An asparagine on a loop offers a hydrogen-bonding partner at the edge of a largely hydrophobic site. It belongs to the target, a sugar isomerase domain-containing protein from Gammaproteobacteria. All structures and outcomes described here are computed predictions, and none has been tested by experiment.

Target sequence: MFEYVEKLQARIATMVSQNEAGIRQAAHWFSEAIVHNKMIHMLGTGHSHMVGLEGFIRAGGLGNINAVLDSTVTTADGVLRSSALEKLPGLAAILWEEQPIAPGDLMVVISNSGRNALPIEWAQLARARGHKVIAITSVAQSAQNPSRHPSGGLVAQIGELSVISVI

Starting binder, an 85-residue minibinder: FDDDFVNELLFAAYLAVVFELAADRLDEKGIRVVDDGAFGGDGPEEFLFLLIYYLLFLNSDDDSDDYEALELARQFYRNFIERFR

This is the structural model for those sequences.
């Protein structure tokens, strides 16, 4: 067994044990969304874009997942190349208006630090408009880094489930 | 491994477990979750397996390790799921 595989297994086990209640609650919300014919919208930013994209690729398994960044641009590279846009207040509202969001849809925000404008504003809009929000984020990094948004908000503080404490 | 890279894998593992538990809840209600079959697997197992395989493959300097990396990724996924269930 490769040493880094053993270390990774230990980190996954720690993540699962620290987040068991949150994982079970998220699974409940996912299943309820499907039962009630609601969408699950996943916004992944920075390195977390790949997690959101992988969830979208698996959409055939659940059938109701929308990967927001991929669905709002005709060229995915334009948004990804513009990582500076992640820090620009106001972008979330523009992207939101182009999504097929309906009342009762579930929102998932995936961001390691949760400190940039785009994921923060997306989570704020979702909460203000009555959507449940799952924040997949590093609580440790969120605690150590100040918000880059004028509101002082952090994704970990906005989500109803702030779900992963990773190093 | 870079801490940000490890966090990306942990986020993917989180979603894999969430998908599996959600599928279980739907199955109890008689709602079958359809896998598109693109990766030859049944939901979260194939998701995490492919992610681990991809990560192991990208970090190898030796192309001859493909079958070993695949087997390690599958073994890791099965051990992970067994501990959670």
């Amino acid at each position: 067994m490769f040493e880094y595989v053993e270390k990774l297994q230990a980190r996954i086990a720690t993540m699962v044990s620290q987040n068991e209640a949150g994982i079970r609650q998220a699974a409940h919300w996912f299943s309820e969304a499907i039962v009630h014919n609601k969408m699950i919208h996943m916004l992944g930013t920075g390195h977390s874009h790949m997690v959101g994209l992988e969830g979208f690729i698996r959409a055939g398994g659940l059938g109701n997942i929308n990967a927001v960044l991929d669905s709002t641009v005709t060229t995915a590279d334009g948004v990804l190349r513009s990582s500076a846009l992640e820090k620009l207040p106001g972008l979330a509202a523009i992207l939101w208006e182009e999504q097929p969001i309906a009342p009762g849809d579930l929102m998932v925000v995936i961001s390691n630090s949760g400190r940039n404008a785009l994921p923060i504003e997306w989570a704020q809009l979702a909460r203000a408009r009555g959507h449940k929000v799952i924040a997949i984020t590093s609580v440790a990094q969120s605690a150590q880094n100040p918000s880059r948004h004028p509101s002082g908000g952090l994704v970990a503080q906005i989500g109803e489930l702030s779900v992963i404490s990773v190093i | 491994f870079d801490d940000d890279f490890v966090n990306e894998l942990l986020f993917a593992a989180y979603l894999a477990v969430v998908f599996e538990l959600a599928a279980d809840r739907l199955d109890e209600k008689g709602i079958r979750v359809v896998d598109d079959g693109a990766f030859g697997g049944d939901g979260p197992e194939e998701f995490l397996f492919l992610l681990i395989y991809y990560l192991l493959f990208l970090n190898s300097d030796d192309d001859s390790d493909d079958y070993e990396a695949l087997e390690l990724a599958r073994q890791f996924y099965r051990n992970f799921i067994e501990r959670f269930r």

That asparagine is the target's Asn112, and it hydrogen bonds with the binder's Asp4 and Asn7. From there the binder's first helix runs across the site, while its third helix rests on target Gln9, Ile12 and Val16. Every mutation is made in the binder, and each trial is compared with the parent, the best design so far.

Trial 1 is L10F+F76L. Leu10 lies against target Arg11, Ile12, Met15 and Val166, and Phe76 against target Gln9 and Ile12. The variant's predicted affinity, set against the parent's, comes out behind. It cannot be placed reliably on the target, so crowding at position 10 and lost packing at 76 are only possible explanations.

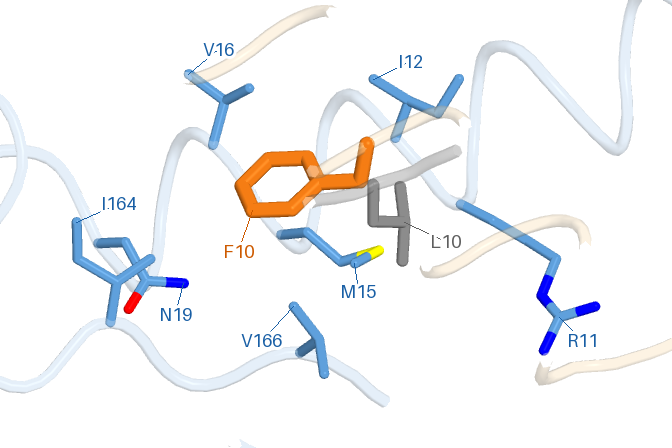
L10F near target Arg11, Ile12, Met15 and Val166, with the old side chain gray, the new one orange and target residues blue. In every panel, a dashed line is a polar contact in that particular model; a bond that most other predictions lack is treated as absent in the text.

Trial 2 is G37S+F80L. Gly37, in a loop, has no lasting contact with the target, and Phe80 rests on target Val16. Predicted binding is improved, and this variant becomes the parent. Leu80 touches target Ala13 as well as Val16, and binder Arg83 gains a salt bridge to target Glu20. Ser37 stays off the interface, so a better fit of the smaller leucine is the likelier cause, though neither mutation is tested alone.

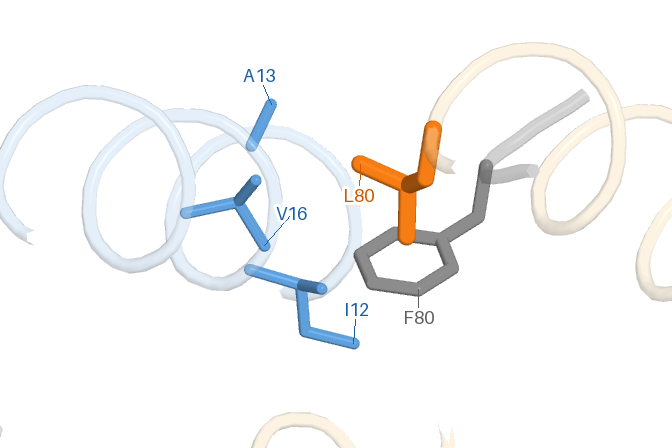
F80L beside target Ile12, Ala13 and Val16.

Trial 3 is L10F+F76I+L80A. Leu10 touches target Arg11 and Ile12, Phe76 meets target Gln9 and Ile12, and Leu80 covers target Ala13 and Val16. If these mutations are introduced, the computed verdict for binding is severe impairment. No dependable pose emerges. Shrinking two third-helix side chains may remove too much hydrophobic surface, but Phe10, shared with trial 1, is also suspect.

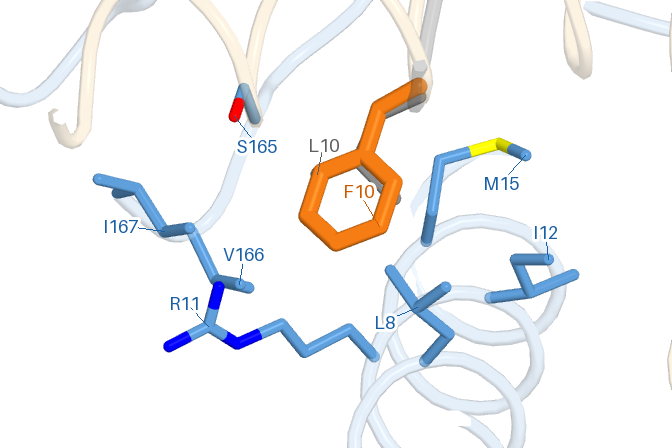
L10F among target Leu8, Arg11, Ile12, Met15 and Val166.

Trial 4 is V18M+L26W. Val18 nestles among target Ile23, Ala26, Ala27 and Phe30, and Leu26 lies on target Ser31 and Ile34. According to the prediction, the variant binds far worse than the parent. Its position on the target is uncertain. Both replacements are larger, and either might keep the first helix from seating.

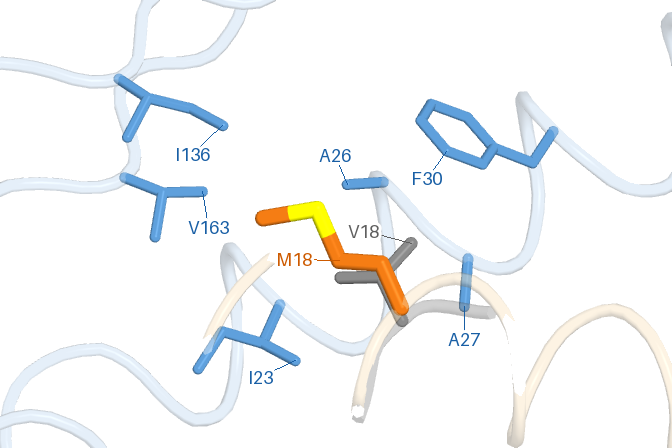
V18M with target Ile23, Ala26, Ala27 and Phe30.

Trial 5 is Y14F+F84K. Tyr14 contacts target Met15, Ile23, Ile136 and Val163, while Phe84 spans target Val16, Glu20, Ile23 and Arg24. Assuming the binder acquires both mutations, the complex is expected to be less stable. Phe14 keeps the tyrosine's neighbors, whereas Lys84 finds no steady partner. That points to lost packing at 84, without excluding a role for the missing hydroxyl.

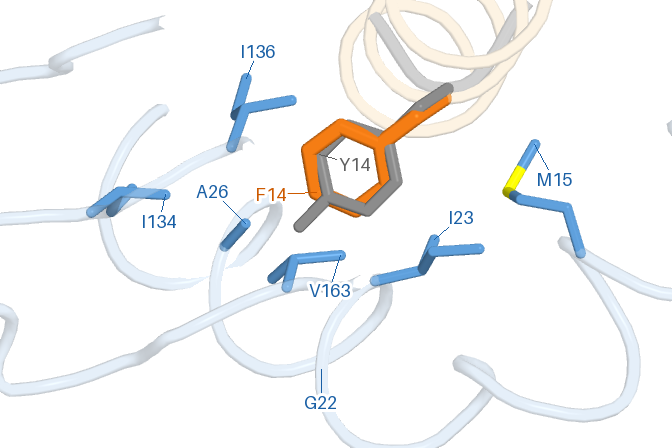
Y14F among target Met15, Ile23, Ile136 and Val163.

Trial 6 is D3I+V6E+F84E. Asp3 touches target Ile167, Val6 grazes target Leu8 and Arg11, and Phe84 covers the patch around target Val16 and Ile23. In this variant, the binder's modelled hold on the target is weaker. Ile3 still meets target Ile167 and Glu6 forms a salt bridge with target Arg11, but Glu84 disengages and the binder shifts. The new charge pair apparently cannot make up for what is lost.

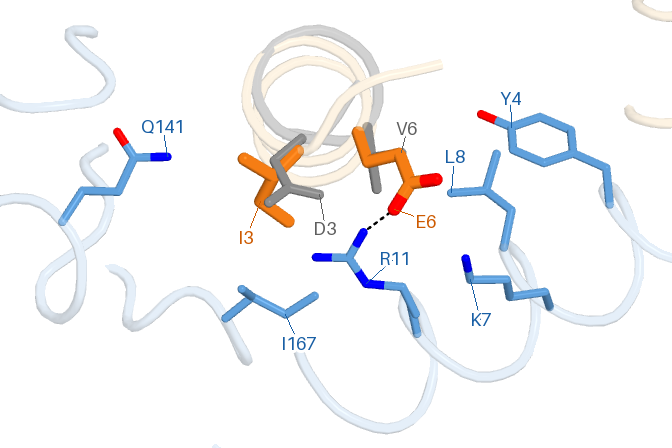
V6E and D3I near target Leu8, Arg11 and Ile167.

Trial 7 is E8T+K29R+F84W. Glu8 lies against target His47 and hydrogen bonds to both the backbone and side chain of target Ser48. Lys29 pairs with target Glu32, and Phe84 occupies its usual patch. In predicted affinity, the variant comes out behind the parent. Arg29 keeps the salt bridge and adds target Val35, and Trp84 keeps the old ring's partners. Thr8 touches Ser48 but loses the hydrogen bonds, a plausible cost, although the bulk of Trp84 may also matter.

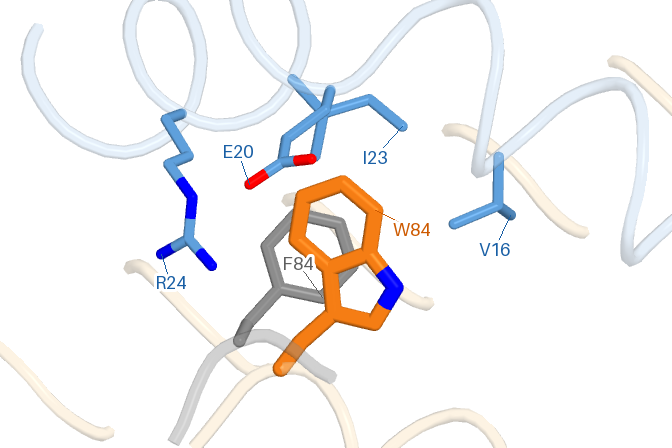
F84W beside target Val16, Glu20, Ile23 and Arg24.

Trial 8 is D35S+L55W+A73F. Neither Asp35 nor Ala73 steadily engages the target, and Leu55 only brushes target Tyr4 and Leu8. Binding under these mutations is predicted to be improved, and all three pass into the new parent. Trp55 settles against target Tyr4 and Leu8, Phe73 reaches target Val5, Leu8 and Gln9, and Ser35 skims target Ala59 through Gly61. The two rings probably help by filling space along the target's N-terminal helix, though their separate shares are unknown.

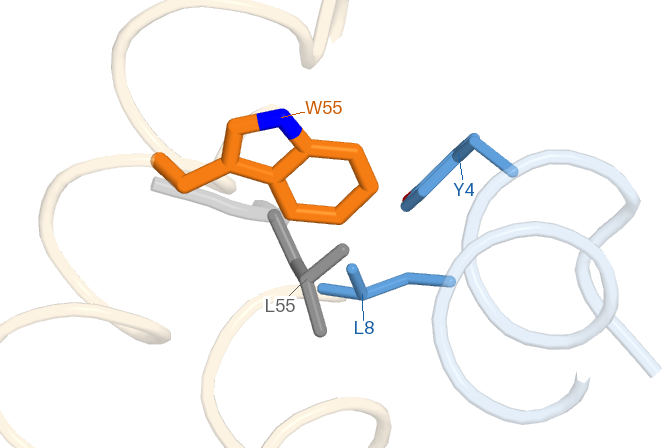
L55W with target Tyr4 and Leu8, the two binders superimposed.

Trial 9 is A69L+F76K. Ala69 touches target Phe2, and Phe76 lies across target Gln9, Ile12 and Ala13. With this pair introduced, the predicted verdict for binding is impairment. Leu69 adds target Val5, but Lys76 retains only target Gln9. A charged, flexible chain seems a poor substitute for a ring over target Ile12 and Ala13.

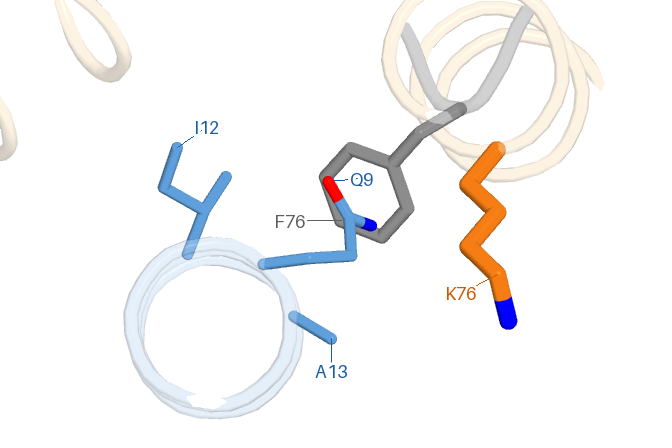
F76K next to target Gln9, Ile12 and Ala13.

Trial 10 is F73T+F84W. Phe73 sits on target Val5, Leu8 and Gln9, and Phe84 on target Val16, Glu20, Ile23 and Arg24. The prediction has this variant binding worse than the parent. Thr73 scarcely reaches target Val5 and Gln9, while Trp84 keeps the same neighbors. Losing the ring at 73 is the visible explanation, but both variants carrying Trp84 fall behind, so it may contribute.

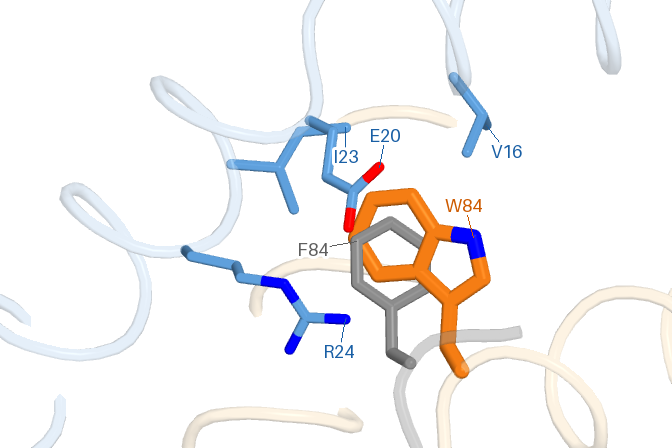
F84W and the surrounding target Val16, Glu20, Ile23 and Arg24.

Trial 11 is F1A+L10Q. Phe1 contacts target Tyr4 and Lys7, and Leu10 contacts target Arg11 and Ile12. Should the binder acquire both, the modelled complex is about as stable as before, and the parent is kept. Ala1 lets go of the target, and Gln10 keeps only target Arg11. The terminal ring appears dispensable, and position 10 seems to accept a flexible polar chain more readily than a rigid ring.

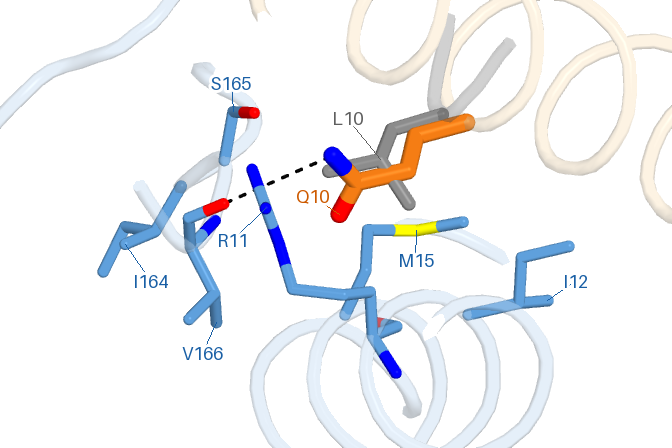
L10Q near target Arg11, Ile12, Met15 and Val166.

Trial 12 is N7Y+V18S. Asn7 hydrogen bonds to target Asn112 and touches target Val166, while Val18 sits among target Ile23, Ala26, Ala27 and Phe30. The binder's predicted hold is essentially unchanged, so the parent stays. Tyr7 leans on target Asn112 and hydrogen bonds to target Gln141, and Ser18 touches only target Phe30. Both changes may be tolerated, or a gain at 7 may offset a loss at 18.

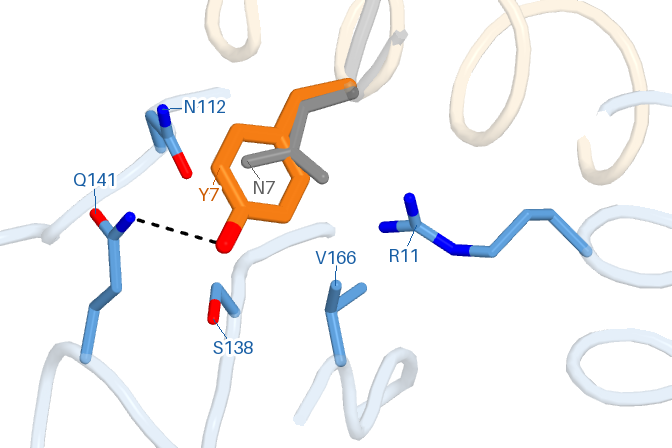
N7Y with target Asn112, Gln141 and Val166.

Trial 13 is L9A+A22Q. Leu9 rests on target Leu8, and Ala22 faces target Ala27. Set against the parent, the variant's computed affinity comes out far behind. There is no trustworthy pose from which to read contacts. Trimming Leu9 could leave a gap, and glutamine could be too large where two alanines meet.

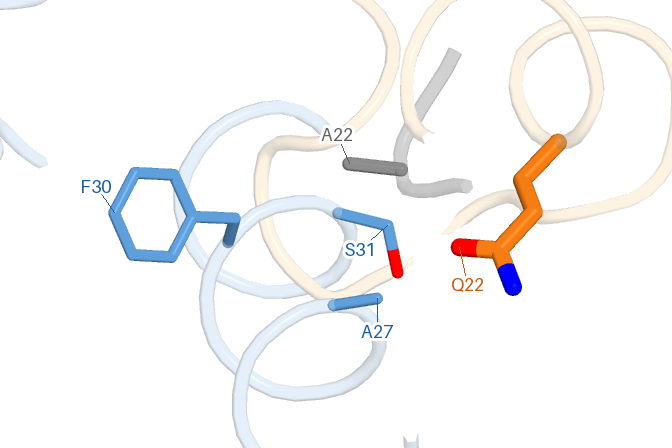
A22Q with target Ala27, Phe30 and Ser31, the two binders superimposed.

Trial 14 is P44R+L80N. Pro44 lies against target Phe56 and Gly60, and Leu80 against target Val16. Predicted binding is greatly impaired. Neither Arg44 nor Asn80 keeps a steady contact, and binder Arg83 loses its salt bridge to target Glu20. Polar side chains probably suit these nonpolar spots poorly, and here two binder helices lose contacts at once.

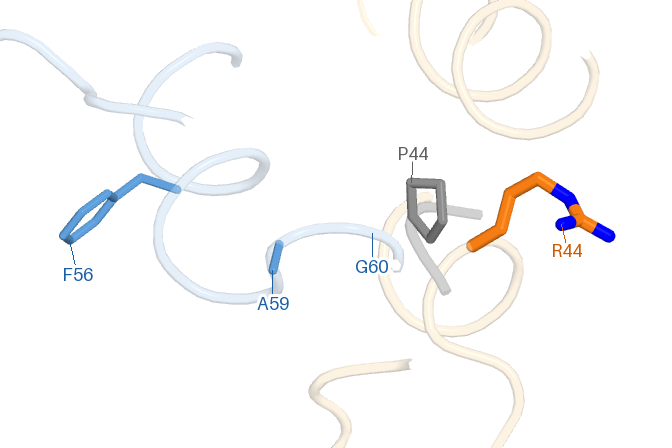
P44R near target Phe56, Ala59 and Gly60.

Trial 15 is L15M+A22E+S60Q. Leu15 touches target Phe56 and Ile136, Ala22 faces target Ala27, and Ser60 has no regular partner. If all three are introduced, the modelled verdict for binding is a large impairment. Met15 trades target Ile136 for Phe30 and Met42, Glu22 lies on target Phe30, Ser31 and Ile34, and Gln60 reaches target Tyr4. A carboxylate in mostly nonpolar surroundings is likely costly despite the added contacts. As in trial 13, enlarging Ala22 is suspect but not isolated.

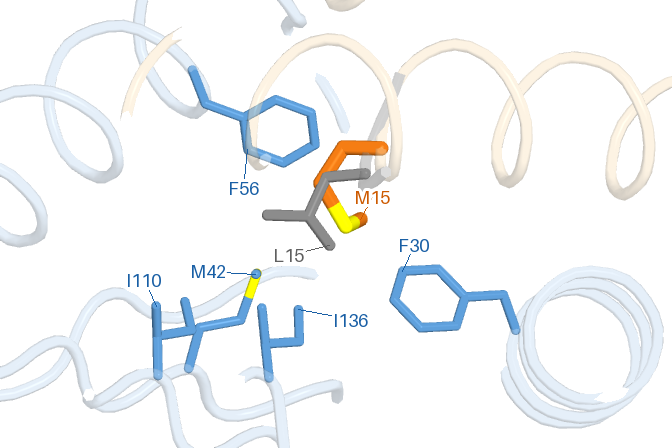
L15M among target Phe30, Met42, Phe56 and Ile136.

Trial 16 is D4N+G43E. Asp4 hydrogen bonds to target Asn112, and Gly43 lightly touches target Ala59 and Gly60. According to the prediction, the variant binds much like the parent, which is retained. Asn4 merely grazes target Asn112, as Glu43 does target Ala59. The lost hydrogen bond seems to be worth little, perhaps because water can replace it.

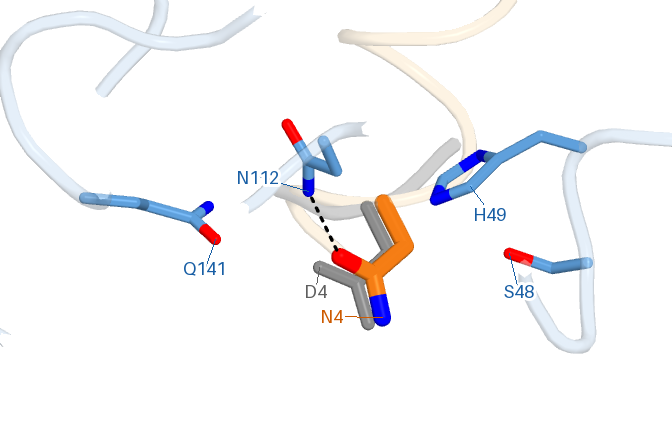
D4N beside target Ser48, His49, Asn112 and Gln141.

Trial 17 is R25E+F84L. Arg25 lies along target His28 and Ser31, and Phe84 covers target Val16, Glu20, Ile23 and Arg24. Assuming the binder acquires this pair, the complex is predicted to be more stable, and both mutations are kept. Glu25 adds a hydrogen bond to target His28, despite the like charge of target Glu32 nearby. Leu84 stays on target Val16 and Glu20, and its backbone hydrogen bonds to target Arg24. Either new bond may help, and leucine preserves nonpolar contact that lysine and glutamate give up.

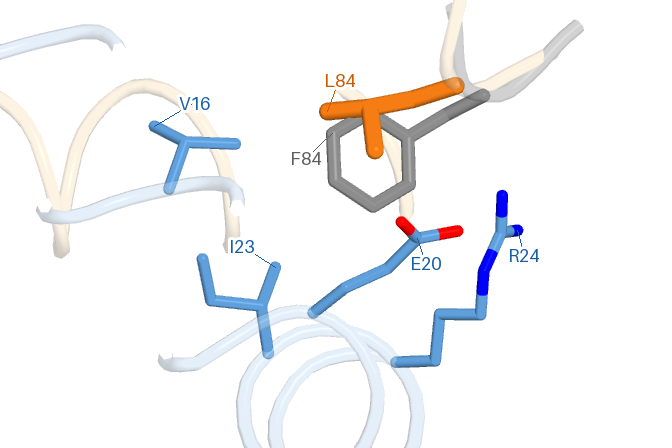
F84L beside target Val16, Glu20, Ile23 and Arg24.

The best design overall is that of trial 17. It carries R25E+D35S+G37S+L55W+A73F+F80L+F84L, has a confidently modelled interface, and is predicted to bind far better than the starting binder.

Final sequence: FDDDFVNELLFAAYLAVVFELAADELDEKGIRVVSDSAFGGDGPEEFLFLLIYYWLFLNSDDDSDDYEALELFRQFYRNLIERLR

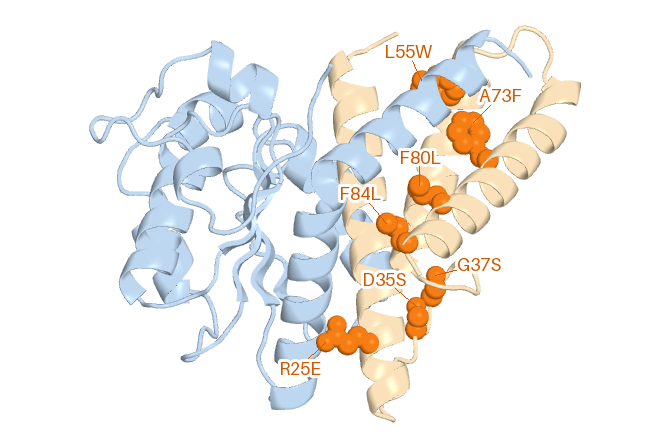
The whole final complex, with the target pale blue, the binder pale orange and side chains that differ from the start as orange spheres.

The predictions favor a first helix with a closely fitted hydrophobic face. Binder Phe11, Tyr14 and Leu15 gather around target Ile136, Phe19 meets target Phe56 and Leu62, and Leu9 covers target Leu8 and Ile12, though Phe11 and Phe19 are never varied. Binder positions 18 and 22, facing target Ala27, appear best kept small. Polar contacts flank this face, pairing binder Asn7, Glu8, Glu25 and Lys29 with target Asn112, Ser48, His28 and Glu32, respectively.

On the other helices, the predictions favor aromatic rings at binder positions 55, 73 and 76 along the target's N-terminal helix, leucines at 80 and 84 around target Val16, and proline at 44 against target Phe56. They disfavor variants with polar or charged side chains at 44, 73, 76, 80 or 84, added bulk at 10, 18, 22 or 26, or shorter side chains at 8 or 9. Binder positions 1, 4 and 43 look more forgiving. Since every trial combines mutations, each of these single-position preferences remains an inference.